# Side-chain changes in a minibinder against phospholipase A2

The target is phospholipase A2 from Apis dorsata.

Target sequence: IIYPGTLWCGHGNVSSSPDELGRFKHTDSCCRSHDMCPDVMSAGESKHGLTNTASHTRLSCDCDDKFYDCLKNSSDTISSYFVGEMYFNILDTKCYKLEHPVTGCGKRTEGRCLNYTVDKSKPKVYQWFDLRKY

Starting minibinder: NKNSLMSPEVEEYLKKHASLEELLEYLEGAKRTLDLAIKQYEKVKDKDSEKAKELIKMMKEIVDFMIKLVDIMIKKLQ

Structure prediction before any mutation:
Amino acid sequence: IIYPGTLWCGHGNVSSSPDELGRFKHTDSCCRSHDMCPDVMSAGESKHGLTNTASHTRLSCDCDDKFYDCLKNSSDTISSYFVGEMYFNILDTKCYKLEHPVTGCGKRTEGRCLNYTVDKSKPKVYQWFDLRKY
Amino acid sequence: NKNSLMSPEVEEYLKKHASLEELLEYLEGAKRTLDLAIKQYEKVKDKDSEKAKELIKMMKEIVDFMIKLVDIMIKKLQ
Repeated sequence: IIYPGTLWCGHGNVSSSPDELGRFKHTDSCCRSHDMCPDVMSAGESKHGLTNTASHTRLSCDCDDKFYDCLKNSSDTISSYFVGEMYFNILDTKCYKLEHPVTGCGKRTEGRCLNYTVDKSKPKVYQWFDLRKY
Repeated sequence: NKNSLMSPEVEEYLKKHASLEELLEYLEGAKRTLDLAIKQYEKVKDKDSEKAKELIKMMKEIVDFMIKLVDIMIKKLQ
């Protein structure tokens, strides 16, 4: 299902070419870049020593952070708001990245960790992290 | 803030510049967002949890936005 007025926002895409964008060009450009993330885990896939137990694809934190910022800076205010709400707030997903082993959470807001505490004496390993609230 | 989606600026844009077809498309997008929120709410085991309360709040805000869109559409039809 693709968000109305976009070709790239949702499950898969309906674009006839990599350059084609829907009516909401700024939102859709953000989604296109997100869809082109080079480091993803499909539903049920294991990668980097992690397993994606969600029913949807999960991405590297680099891709999700860029997506967040792209949507926040979009001139397509309404479509970007809803796409951001769906992905970051409603879907309840996580991202993965290399980081020193997490030892706890220094600050939590609305069920999300804002500030992870880590053991910097140990090498970085792939782990799951909360997304920012949109 | 959460009310910023239908800020005075957004409302003025919709009243002045959005066609009926564009308003219907925004309404469809809001409906898809509402559908996802409902689906996620159904999955929450504890309906008194922080997650459940946040989903209810989001559903209500989405519906409020949809009502405002319909109000604008009605005025364009008059």

All structures and shifts in binding described here come from computation, not experiment.

## Facing the target's N-terminus and Asp92

What happens when binder Arg32 changes to Ile and Phe65 to Leu?

Prediction: The modelled interaction gets weaker, so the starting design remains the reference, the best design so far. On binder helix 2, Arg32 lies against target Ile1 and Pro4 and hydrogen-bonds to the backbone of Ile2. The shorter Ile keeps only Pro4. On helix 3, Leu65 still meets target Ile78 and Phe82. Lost reach at position 32 is a plausible cause, but the two changes cannot be separated.

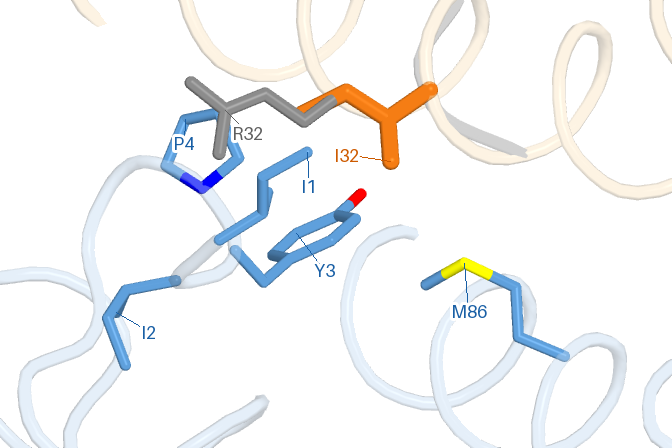
Arg32 to Ile, with the old side chain gray, the new one orange, and target Ile1, Ile2, Tyr3, Pro4 and Met86 blue. These views use one predicted model apiece and draw its polar contacts as dashes; some don't hold up in repeat predictions, and the text doesn't count them.

What about Gly29 to Phe together with Arg32 to Met?

Prediction: The modelled interaction is about as strong as before, and the variant is set aside. Gly29, on helix 2, only grazes target Tyr3 and Pro4, whereas Phe contacts both, plus Phe24, Ser79 and Phe82. Met32 touches target Ile1 and Tyr3 but lacks arginine's hydrogen bond. Binder Glu28, Thr33 and Leu36 each lose a contact, which may offset the ring's added packing.

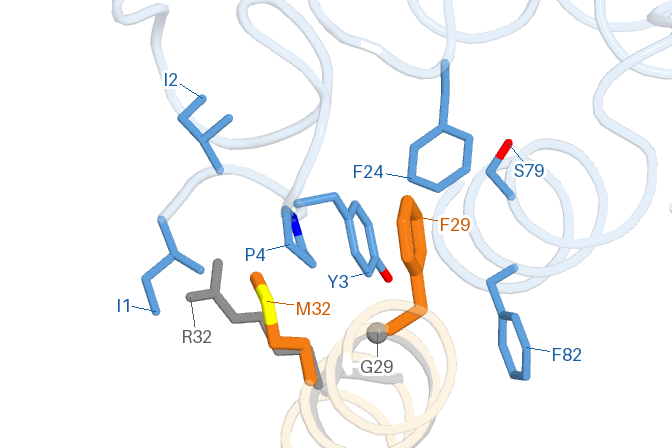
Gly29 to Phe and Arg32 to Met, near target Ile1 through Pro4, Phe24, Ser79 and Phe82.

How does the binder respond to Lys51 to Thr, on helix 3?

Prediction: The modelled interaction gets much weaker, and Lys stays. Lysine forms a salt bridge with target Asp92 and a hydrogen bond to the backbone of Asn89. With short, uncharged Thr, the binder sits differently, and position 51 merely brushes target Arg23. A long, positive side chain here may help set the binder's orientation.

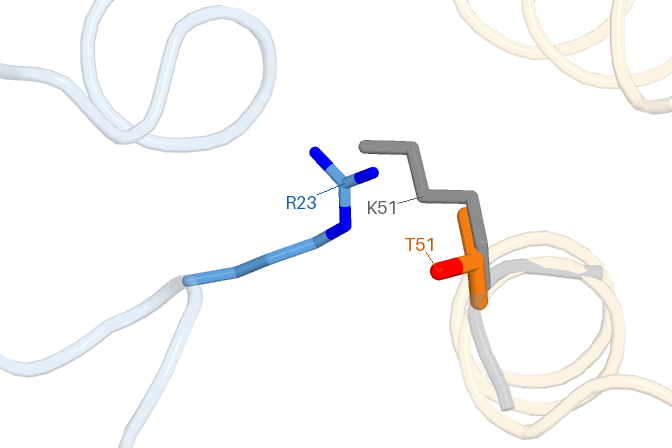
Lys51 to Thr beside target Arg23, with the old binder overlaid on the new pose.

What does Arg32 to Met do by itself?

Prediction: It strengthens the modelled interaction, and this variant becomes the reference. Met gives up the backbone hydrogen bond but keeps target Ile1 and Pro4 and adds packing against Ile2, Tyr3 and Met86. A flexible, nonpolar chain seems to suit this largely hydrophobic patch better than a charged one. The result also suggests that Phe29 cancelled this benefit in the earlier pair.

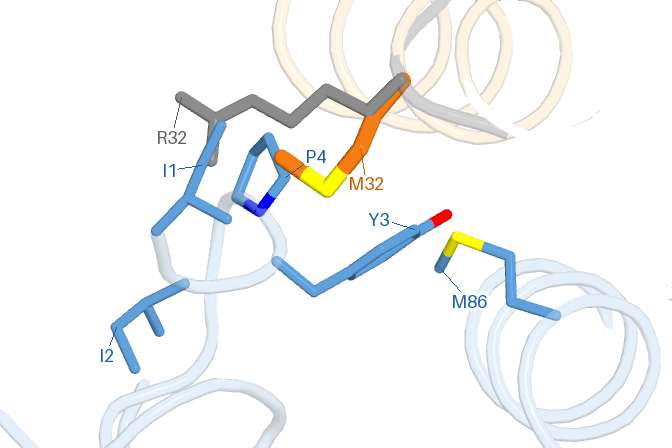
Arg32 to Met among target Ile1, Ile2, Tyr3, Pro4 and Met86.

## Along the target helix from Ile78 to Leu91

What follows from changing binder Gln40 to Leu?

Prediction: The modelled interaction holds steady, and Gln is retained. Both side chains rest against target Ile90 from helix 2, but Leu cannot make glutamine's hydrogen bond to that residue's backbone. A new salt bridge between binder Lys2 and target Glu85 may compensate.

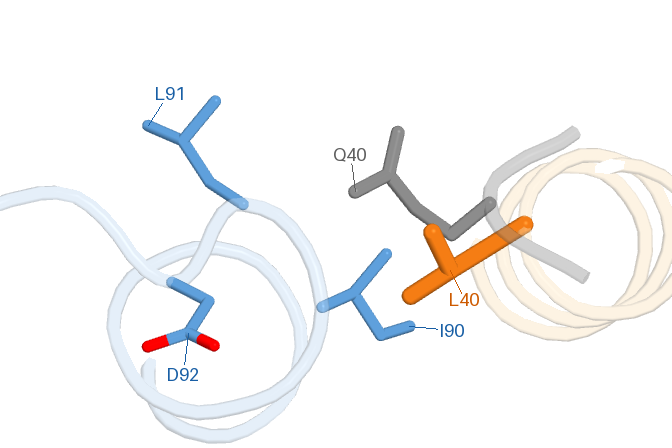
Gln40 to Leu beside target Ile90, Leu91 and Asp92.

How does Ala30 to Trp fare?

Prediction: The modelled interaction is far weaker, so Ala stays. Its methyl group, on helix 2, sits against target Phe82. With Trp, the binder cannot be placed reliably, leaving no new contacts to interpret. The likeliest reading is that the bulky indole ring does not fit.

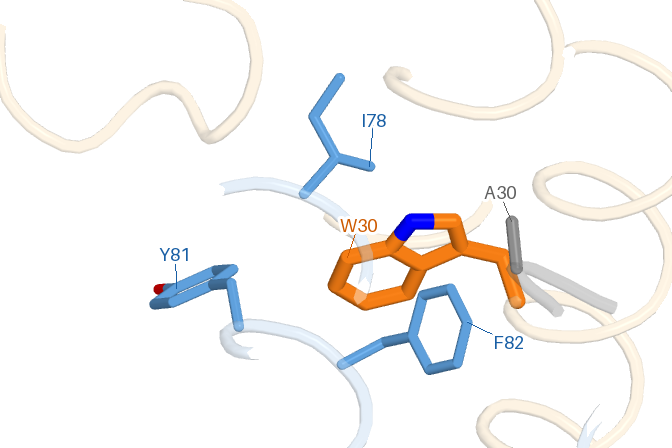
Ala30 to Trp with target Ile78, Tyr81 and Phe82.

And Leu36 to Phe, further along the same binder helix?

Prediction: There is little difference in the modelled interaction, and the reference stands. Leu contacts target Met86 and Ile90; Phe keeps both and also reaches Leu91. Touching more hydrophobic surface brings no evident gain here.

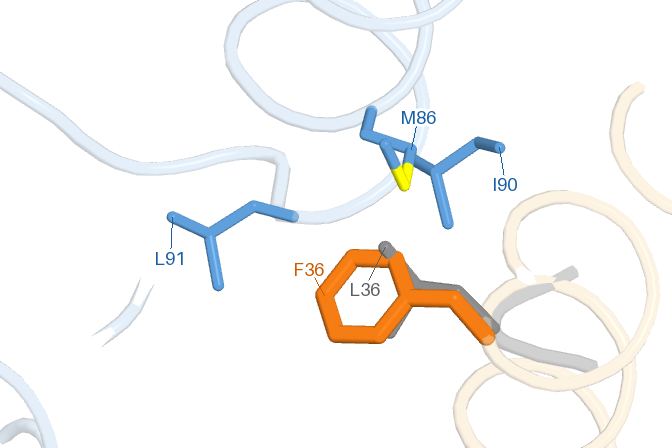
Leu36 to Phe against target Met86, Ile90 and Leu91.

What is the effect of Leu5 to Ile, in the binder's N-terminal loop?

Prediction: The modelled interaction gets slightly stronger, and Ile5 joins Met32 in the reference. Both isomers lie against target Tyr81 and Phe82. Branching closer to the backbone might fit these rings a little better, but the contacts offer no clear explanation.

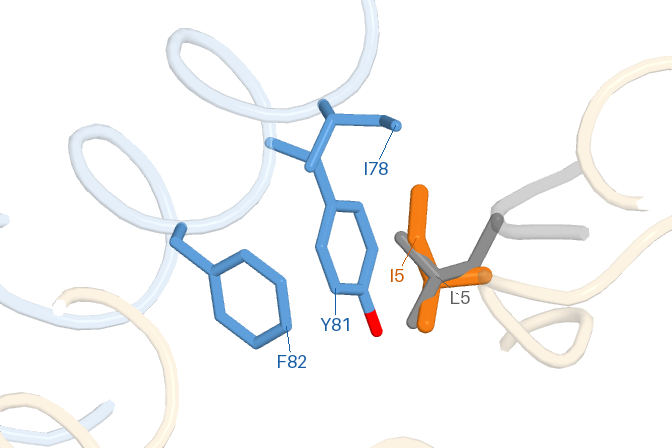
Leu5 to Ile near target Ile78, Tyr81 and Phe82.

## Binder helix 2 and the N-terminal loop

What if Glu25 changes to Phe and Met32 to Tyr?

Prediction: The modelled interaction stays roughly level, and neither change is kept. Glu25 touches target Arg23 and Phe24 and forms a salt bridge with the arginine. Phe trades that bridge for extra packing against target Pro4 and Gly5. Tyr32 retains all of methionine's partners and hydrogen-bonds to the backbone of target Ile1. Gains and losses may balance, though neither change is tested alone.

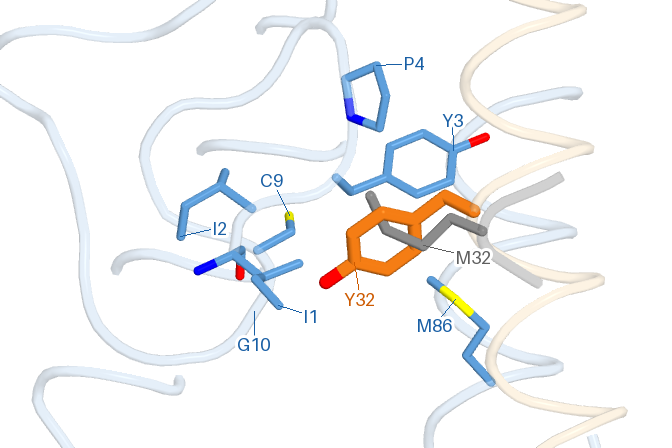
Met32 to Tyr with target Ile1 through Pro4, Cys9, Gly10 and Met86.

How does Ser4 to Pro play out in the binder loop?

Prediction: It leaves the modelled interaction essentially unchanged, and Ser remains. Neither residue makes lasting contact with the target. Proline restricts the backbone, and binder Asn1 now reaches target Tyr81, but without apparent benefit.

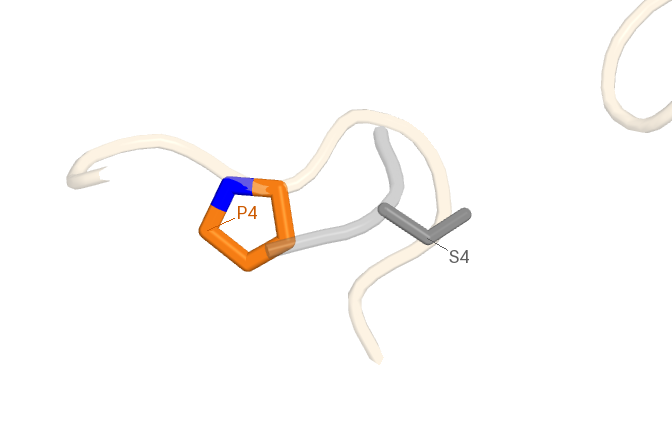
Ser4 to Pro, with no target residue near enough to show.

What comes of Ala37 to Gln, on helix 2?

Prediction: The modelled interaction weakens sharply, and the change is dropped. Either residue touches target Ile90, but with Gln, binder Met32 loses target Ile2 and Pro4, and binder Gln40 loses its hydrogen bond to the target's Leu91 backbone. A longer, polar side chain probably fits poorly against Ile90 and displaces the helix.

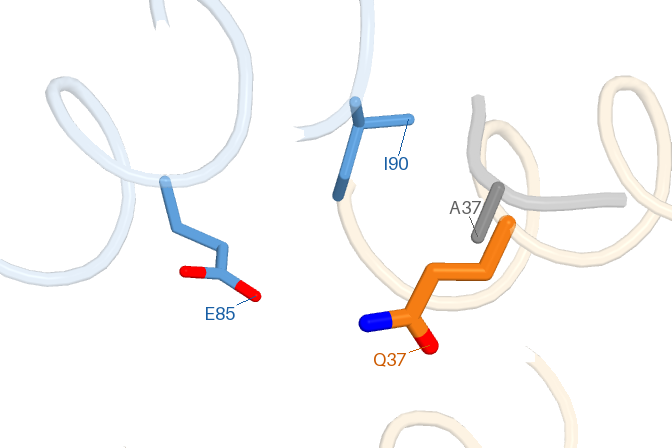
Ala37 to Gln near target Glu85 and Ile90.

## Across binder helices 2 and 3

What do Tyr26 to His and Lys51 to Arg do together?

Prediction: The modelled interaction gets stronger, and both changes enter the reference. His26 keeps tyrosine's contacts with target Phe24 and Ile78. Lys51 only skims target Asp92 in the preceding reference, whereas Arg forms a salt bridge with it and hydrogen-bonds to the backbones of Asn89 and Ile90, despite the target's positive Lys133 nearby. Arginine's broad, hydrogen-donating tip offers a plausible explanation, but His26 may contribute too.

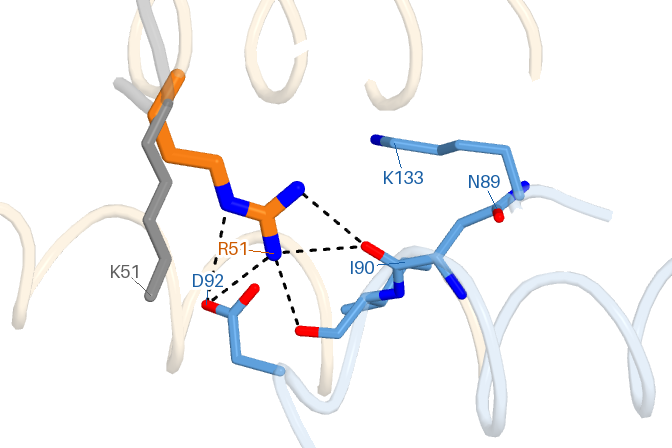
Lys51 to Arg with target Asn89, Ile90, Asp92 and Lys133.

How does Leu36 to Phe fare in this reference?

Prediction: This time the modelled interaction gets weaker, so Leu stays. Phe again adds target Leu91 to Met86 and Ile90. Elsewhere, binder Ile5 loses target Ile78, and binder Glu21 and Glu22 no longer lie against target Arg23. The ring may shift the binder, suggesting that a change's effect depends on the surrounding sequence.

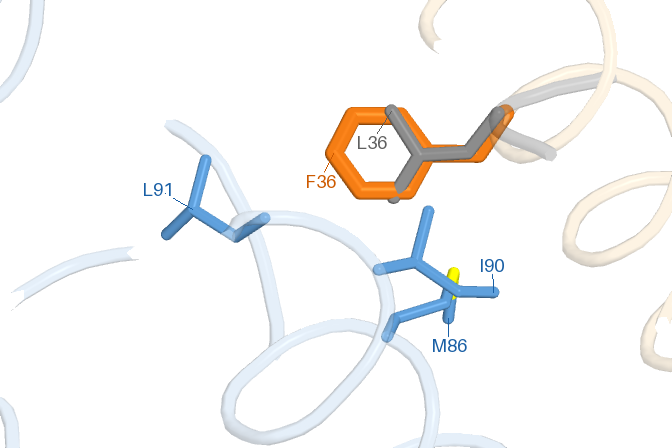
Leu36 to Phe beside target Met86, Ile90 and Leu91.

What happens with Gly29 to Ala?

Prediction: The modelled interaction becomes much weaker, and Gly is retained. Ala presses against target Tyr3 and Pro4, which Gly hardly reaches, while binder Glu21 and Glu22 lose packing around target Arg23 and Phe24. Simple crowding is an incomplete explanation, since the far larger Phe is tolerated alongside Met32 in an earlier variant. The size of this loss remains unexplained.

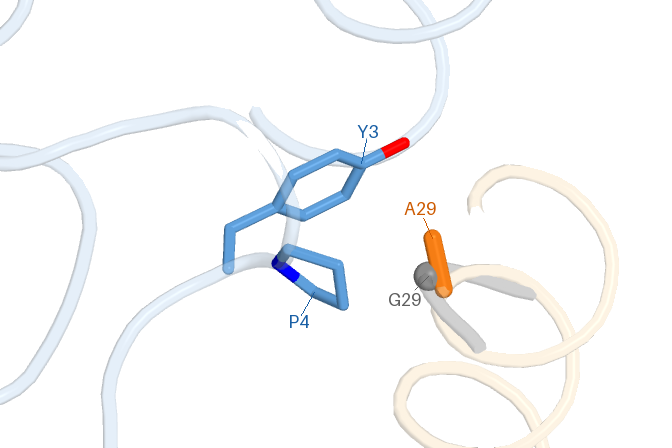
Gly29 to Ala facing target Tyr3 and Pro4.

What about Met58 to Ile with Met59 to Gln, on helix 3?

Prediction: The modelled interaction hardly moves, and neither change is adopted. Ile58 keeps methionine's contact with target Ile90 and adds Glu85, while position 59 has no consistent target partner before or after. Binder Glu61 also comes near target Glu85, and repulsion between them could offset the added packing.

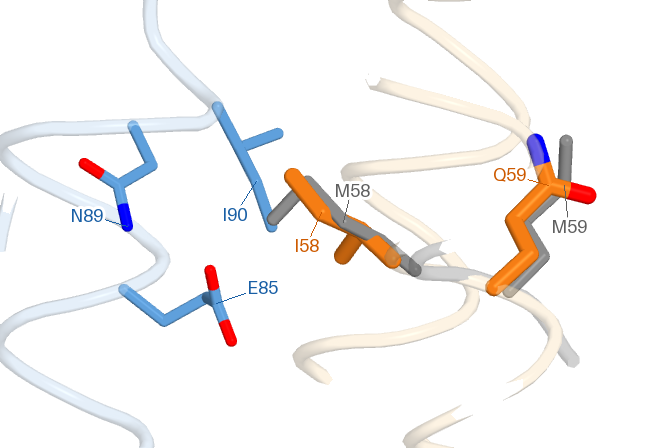
Met58 to Ile and Met59 to Gln, near target Glu85, Asn89 and Ile90.

## The whole interface

The best design carries Leu5 to Ile, Tyr26 to His, Arg32 to Met and Lys51 to Arg. Its modelled interaction is much stronger than that of the starting design, and its interface is predicted with confidence.

Its sequence: NKNSIMSPEVEEYLKKHASLEELLEHLEGAKMTLDLAIKQYEKVKDKDSERAKELIKMMKEIVDFMIKLVDIMIKKLQ

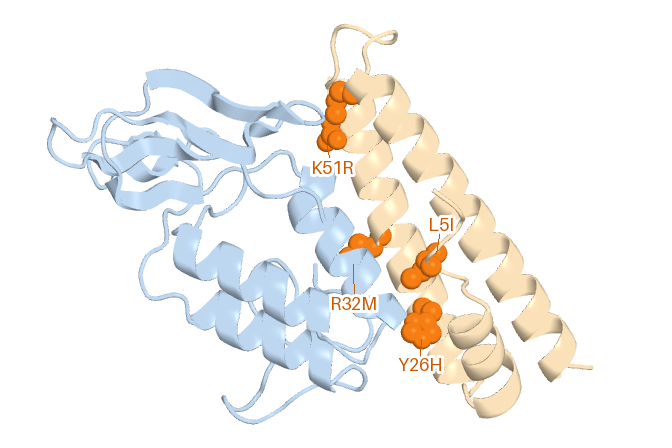
The final complex, with the target pale blue, the binder pale orange, and side chains that differ from the start shown as orange spheres.

The predictions favor a binder that covers the target's hydrophobic helix. Binder Ile5, Val10, Leu14 and Phe65 gather around target Ile78, while binder Thr33, Leu36 and Met58 continue the cover from target Phe82 to Ile90. Binder position 32 does well with a long, uncharged side chain such as Met, spanning the target's N-terminus and Met86.

Around this core, the favored design pairs opposite charges: binder Glu21 and Glu25 with target Arg23, and binder Arg51 with target Asp92. Position 51 appears to want a long, positive hydrogen-bond donor, though Arg is tested only together with His26.

The predictions argue for keeping Gly29, Ala30 and Ala37 small and Leu at position 36, and against shortening position 51. They also discourage adding aromatic bulk simply to touch more of the target, since local gains often come with losses elsewhere along the interface.